# Editing a minibinder against a GST N-terminal domain protein

The starting design was a 67-residue minibinder aimed at a GST N-terminal domain-containing protein from a Clostridia bacterium. All structures here were computed, and every effect on binding is a prediction drawn from them rather than a measurement.

Target sequence: MLKLYGTTACPSCRRVLEFARKHNIEVEEKDISTDEQSVKEVLEIGGKRQVPLLVDESANISMYESEEIIDYLKQKYVKEDSLLD

Starting design: SPPPIIQITREPRRERERRRGREDDYYYRVRLRDGRSYRLAPRTFRRLLALGADAETIIRIARRAAQ

The binder laid its first strand alongside a target strand, with I6 and I8 making backbone hydrogen bonds in the target's N60–S62 stretch. Binder I5 and Q7 reached toward target I45 and G46, while binder R10 formed a salt bridge with target D71. From the binder's first helix, F45 and L49 rested against target Y72, and R46 against target Q75. Nearby, binder D54 and A55 met the target's A59 loop, and binder I58 touched target I61.

Each design below was made from, and compared with, the best one so far, called the parent sequence. Edits always refer to the binder.

## 1. Q7N/A55D/I58M

In terms of predicted binding, Q7N/A55D/I58M was a large step backward. Binder Q7 had hydrogen-bonded to the backbone of target G46, A55 had paired with the backbone of target A59, and I58 had touched target I61. The edited binder could not be placed reliably on the target, leaving no new contacts to inspect. A shorter amide might have fallen short of G46, or aspartate might have brought charge into a close backbone contact, but the effects could not be separated.

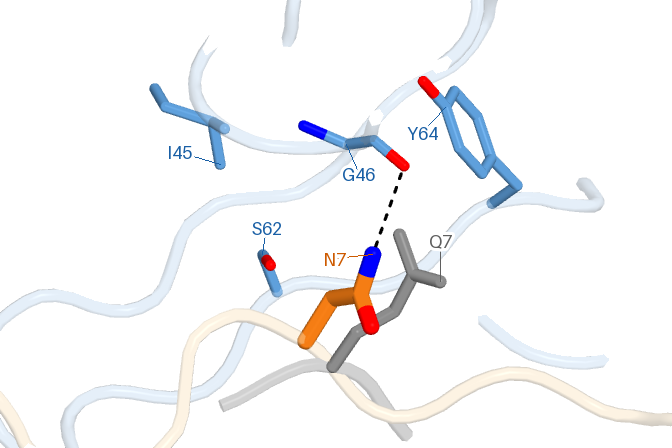
Q7N near target I45, G46, S62 and Y64, with the old side chain in gray, the new one in orange and target residues in blue. Here and below, any dashes link polar atoms that lie close in one sampled model; the discussion ignores those that don't recur across predictions.

## 2. I5H

I5H was predicted to be favorable for binding. In the loop before the first strand, isoleucine had lain against target I45 and N60–S62. Histidine gave up I45 but kept the rest, adding hydrogen bonds to target S62 and the N60 backbone. Polar bonding at this strand edge probably outweighed the losses, which also included a bond from binder I6 to target S62 and the contact between binder I58 and target I61. I5H joined the parent sequence.

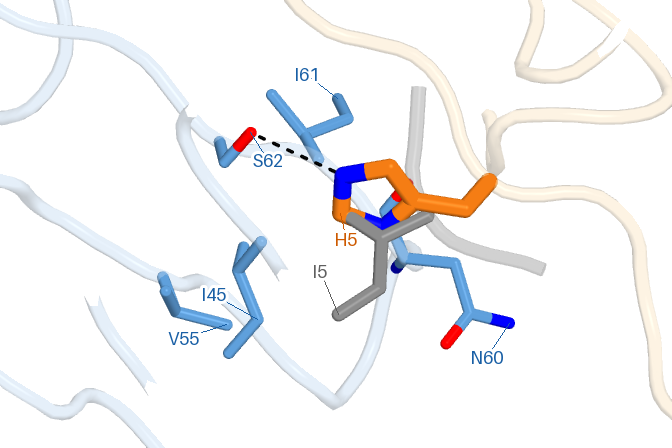
I5H near target I45, V55, N60, I61 and S62.

## 3. R10E/D54Y/A55Y

In this model, R10E/D54Y/A55Y appeared to leave the binder far worse at binding the target. Binder R10 had engaged target E68 and D71, while D54 and A55 had sat against target A59. No dependable bound arrangement emerged after the edits. Glutamate facing an acidic patch would be expected to repel it, and the tyrosines may have crowded the target loop, though neither idea was tested alone. The edits were dropped.

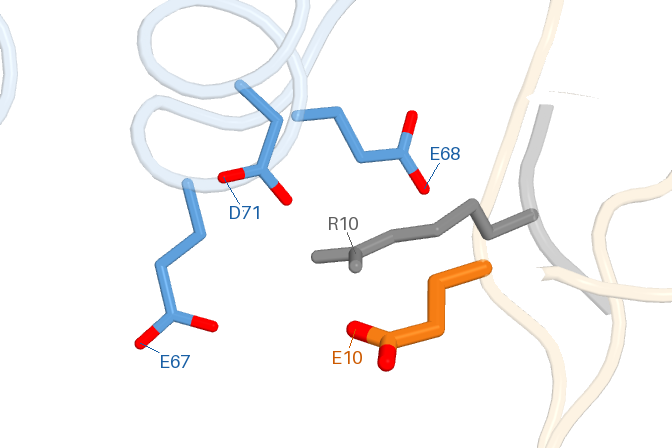
R10E near target E67, E68 and D71.

## 4. L49F

Relative to the parent sequence, L49F seemed to disfavor complex formation in the model. Phenylalanine touched target Y72 and Q75, just as leucine had, and elsewhere binder R10 even gained a salt bridge to target E67. The contacts therefore did not explain the decline. A rigid aromatic ring may have fitted against the target helix less well than an aliphatic side chain. Leucine was retained.

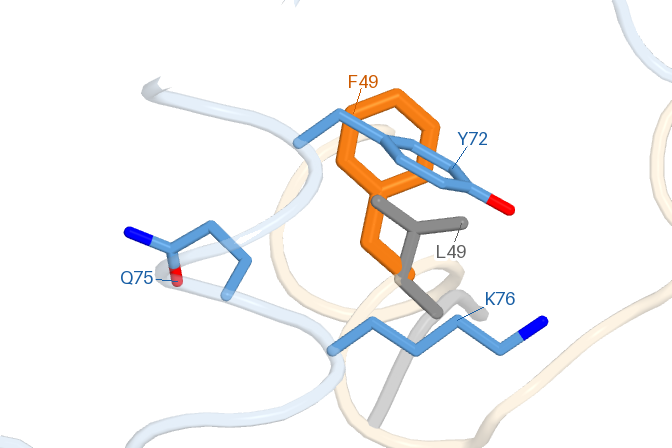
L49F near target Y72, Q75 and K76.

## 5. I6V/T44E

For predicted binding, I6V/T44E was an improvement over the parent sequence. Valine, a β-branched residue well suited to strands, preserved isoleucine's backbone bonds to target N60 and S62 and its contact with target I61. Binder position 44, in the first helix, had no lasting target contact before or after. The visible gain lay elsewhere, in a hydrogen bond from the binder's A53 backbone to target K76. That suggested a small shift in seating, attributable to neither edit alone. Both were carried forward.

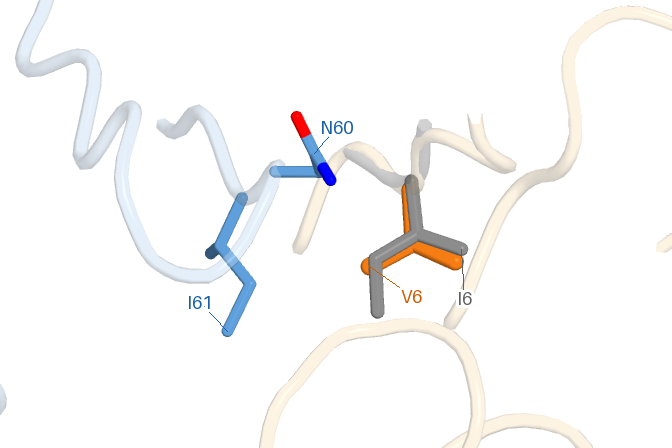
I6V near target N60 and I61.

## 6. I8L/L49R

I8L/L49R was computed to be strongly unfavorable for binding. Leucine at binder position 8 kept the backbone pairing with target S62 and the contact with M63, and also touched target I61. Arginine at position 49 met target Y72, Q75 and K76, as leucine had. However, binder R46 lost target Q75, binder A53 lost its bond to K76, and binder R10 traded its backbone bond to target E68 for a salt bridge. A positive charge beside K76 may have unsettled the helix contact, or losing β-branching may have weakened the strand. Neither edit was kept.

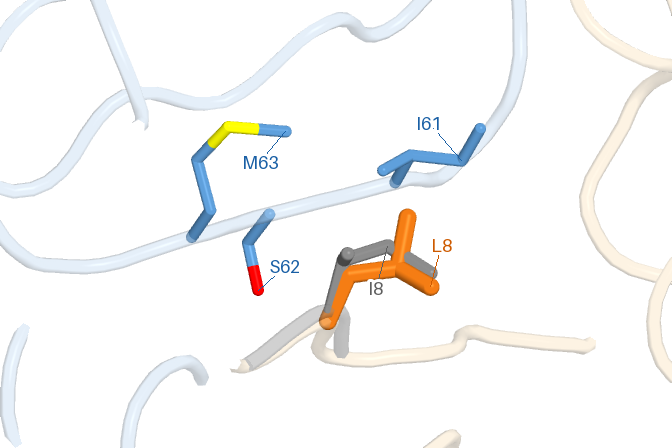
I8L near target I61, S62 and M63.

## 7. R33N

In the model, R33N appeared to make the binder worse at binding the target. This loop arginine had only grazed target E44 and I45, and asparagine made no persistent contact. Binder P3 also lost target N60, although binder Q7 gained contact with target G46 and R10 again switched to a salt bridge with target E68. These modest shifts offered no clear explanation, and R33 stayed.

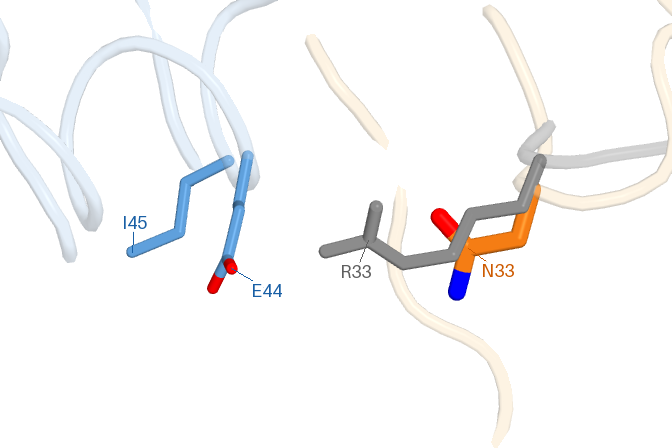
R33N near target E44 and I45.

## 8. Q7H/P42I/L49I

Relative to the parent sequence, Q7H/P42I/L49I was predicted to favor complex formation. Binder Q7 had offered a hydrogen bond to the target's G46 backbone. Histidine instead nestled against target G46, S62, M63 and Y64 and hydrogen-bonded to S62, including its backbone. A flat ring with polar nitrogens plausibly suited this mixed surface.

Binder I49 kept leucine's contacts with target Y72, Q75 and K76, and position 42 had no regular target contact as either residue. Binder Y28 and R10 gained a hydrogen bond and a salt bridge, respectively, to target E68. The R10 backbone bond to E68 was lost, as were the contacts of binder P3 with target N60 and binder A53 with target K76. Histidine made the most visible change, but credit belonged to the set, and all three edits entered the parent sequence.

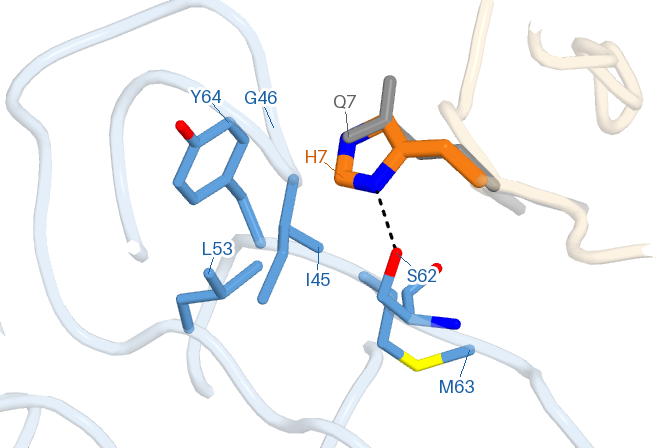
Q7H near target I45, G46, L53, S62, M63 and Y64.

## 9. G21A/L51A

In terms of modeled binding, G21A/L51A was neither a gain nor a loss. Binder G21 lay in a loop and L51 in the first helix, and neither they nor the alanines held a contact with the target. The parent sequence was unchanged.

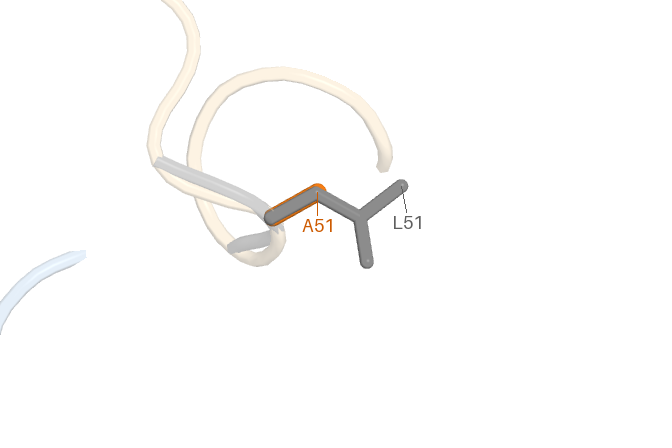
L51A, with no target residue close enough to draw.

## 10. H5T

H5T was predicted to be neutral for binding. Threonine lost histidine's bond to target S62 and its close fit against N60 and I61, but paired with N60 backbone to backbone. Binder P3 picked up target E44, and P4 picked up target I45 and V55, while binder V6 and F45 lost target I61 and M63, respectively. These exchanges apparently balanced, suggesting that the histidine ring was not essential here. H5 remained.

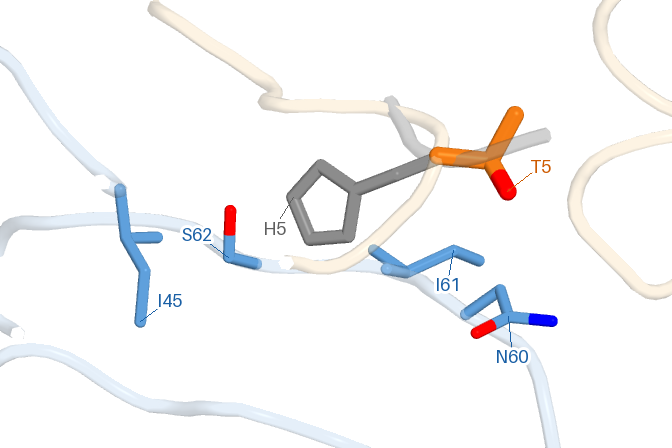
H5T near target I45, N60, I61 and S62.

## 11. R13Y/D25L

In this model, R13Y/D25L left the binder no better or worse at binding the target. Both edits removed charges from binder loop positions that had no sustained target contact before or after. Neither was adopted.

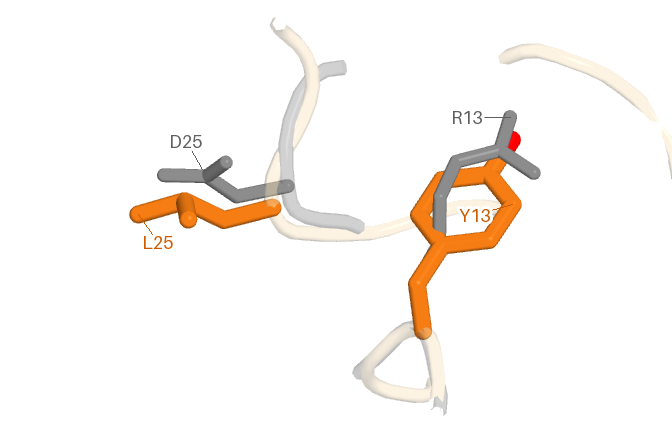
R13Y and D25L, with no target residue close enough to draw.

## 12. S1G/T57E

S1G/T57E seemed to leave predicted complex formation unaffected. Neither the binder's N-terminal residue nor position 57 in its second helix engaged the target, and the added glutamate found no partner there. The parent sequence stood.

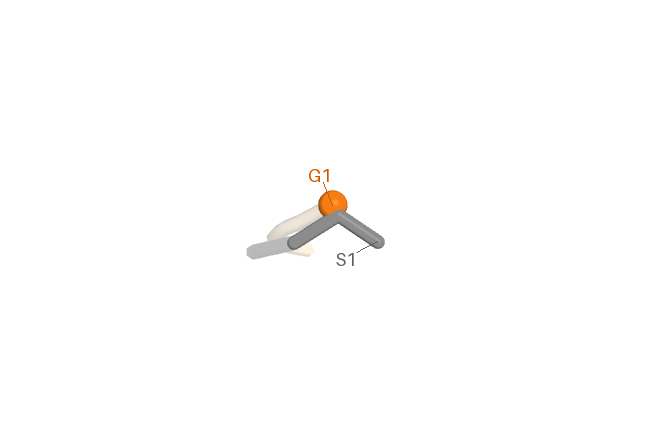
S1G, with no target residue close enough to draw.

## 13. S1G/G21A/R22G

For computed binding, S1G/G21A/R22G was level with the parent sequence. Glycine loosens a backbone and alanine restricts it, but these binder loop positions stayed out of the interface either way. The edits were set aside.

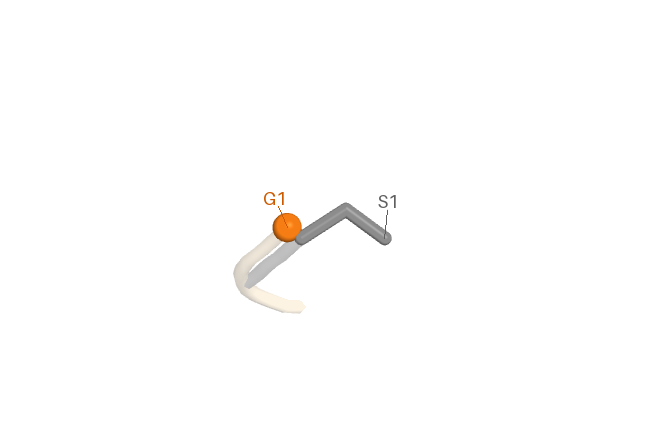
S1G, with no target residue close enough to draw.

## 14. R22G/R33Q/T57E

R22G/R33Q/T57E was neutral for predicted binding. Binder positions 22 and 57 again made no stable target contact, and glutamine gave up R33's faint touch on target E44. This argued against blaming the R33N decline simply on lost charge, although the parent sequence and accompanying edits differed. None of the edits was kept.

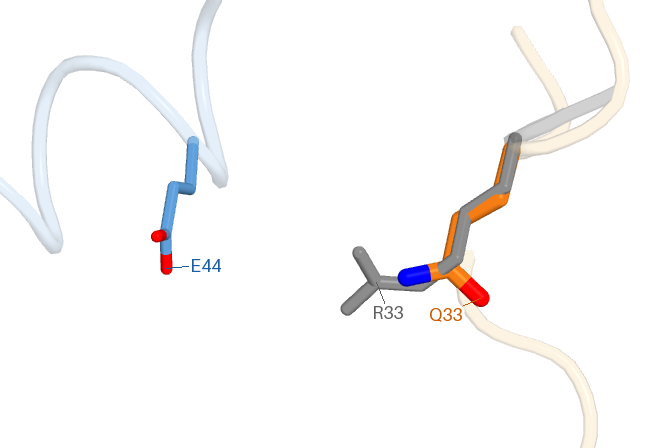
R33Q near target E44.

## 15. S1G

Modeled alone, S1G appeared to make the binder neither better nor worse at binding. Serine had no enduring target contact at the binder's N-terminus, nor did glycine, and serine stayed.

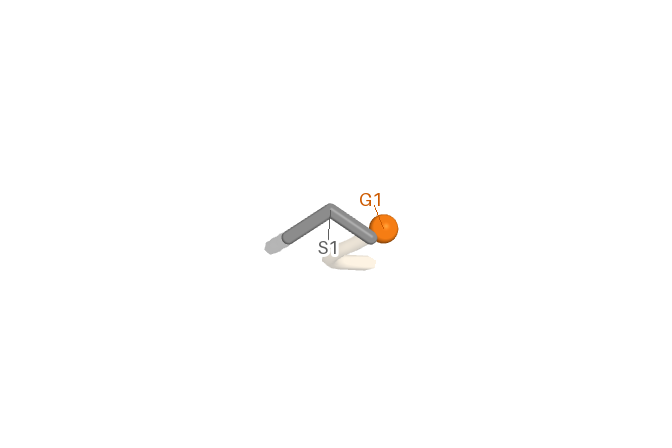
S1G, with no target residue close enough to draw.

## 16. D25L/E56A

Relative to the parent sequence, D25L/E56A left modeled complex formation about the same. The edits removed acidic groups from a binder loop and the second helix. Although E56 neighbored the interface residue A55, neither edited position engaged the target before or after. Both edits were dropped.

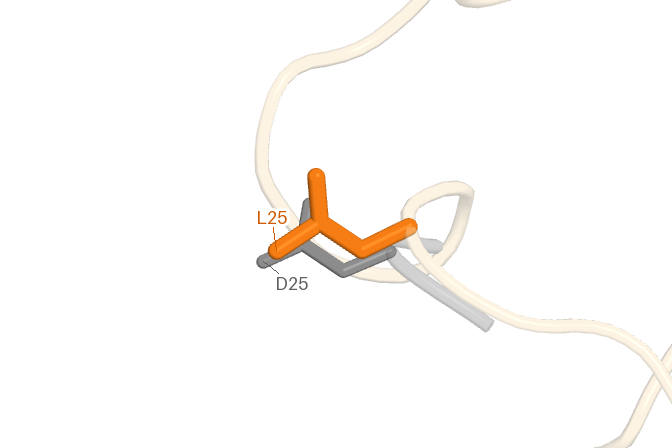
D25L, with no target residue close enough to draw.

## 17. R13Y/I61A

In terms of predicted binding, R13Y/I61A brought no gain or loss. The binder's I61, distinct from the target residue of the same name, lay in its second helix. Like loop position 13, it had no consistent target contact with either side chain. The parent sequence was retained.

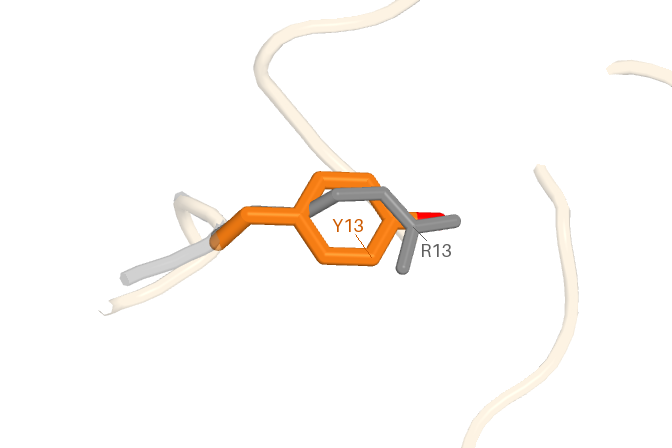
R13Y, with no target residue close enough to draw.

## The final design

The best overall was design 8, carrying I5H/I6V/Q7H/P42I/T44E/L49I. It was predicted to bind far better than the starting design, and its interface was modeled with confidence.

Final sequence: SPPPHVHITREPRRERERRRGREDDYYYRVRLRDGRSYRLAIREFRRLIALGADAETIIRIARRAAQ

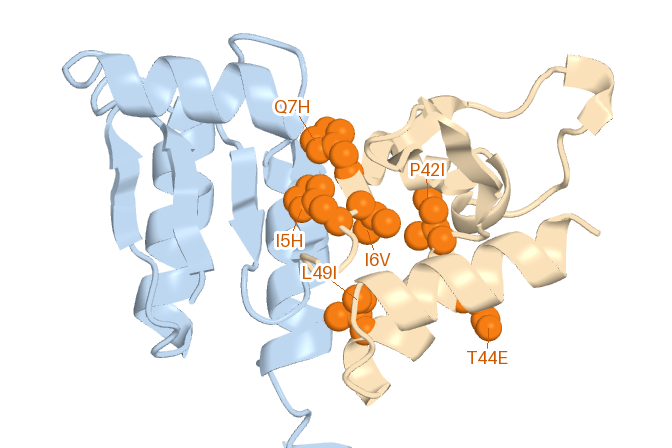
The final complex, with the target in pale blue, the binder in pale orange and side chains that differ from the start as orange spheres.

## What this target wants from a binder

The predictions favored a binder strand paired with target N60–S62. Binder positions 6 and 8 supplied backbone bonds and β-branched hydrophobic side chains for target I61 and M63. Position 5 did well with a polar residue, histidine or threonine, bonded to the target's N60 backbone. At position 7, the best design placed histidine against target G46 and S62–Y64, though that edit was never tested alone.

Along the target helix, the favored arrangement offered arginines at binder positions 10 and 46 to target E68 and D71, with binder Y28 also bonding to E68. Binder F45 covered target M63 and Y72, and a medium aliphatic residue, leucine or isoleucine, suited position 49 against target Y72, Q75 and K76. Binder D54 and the small A55 met the target's A59 loop.

The predictions argued directly against phenylalanine at binder position 49 and, for unclear reasons, asparagine at 33. Q7N, I8L, R10E, L49R, D54Y, A55D, A55Y and I58M warranted caution, but each appeared only in a combination that fared badly. Designs that changed only positions out of contact with the target left predicted binding about where it was.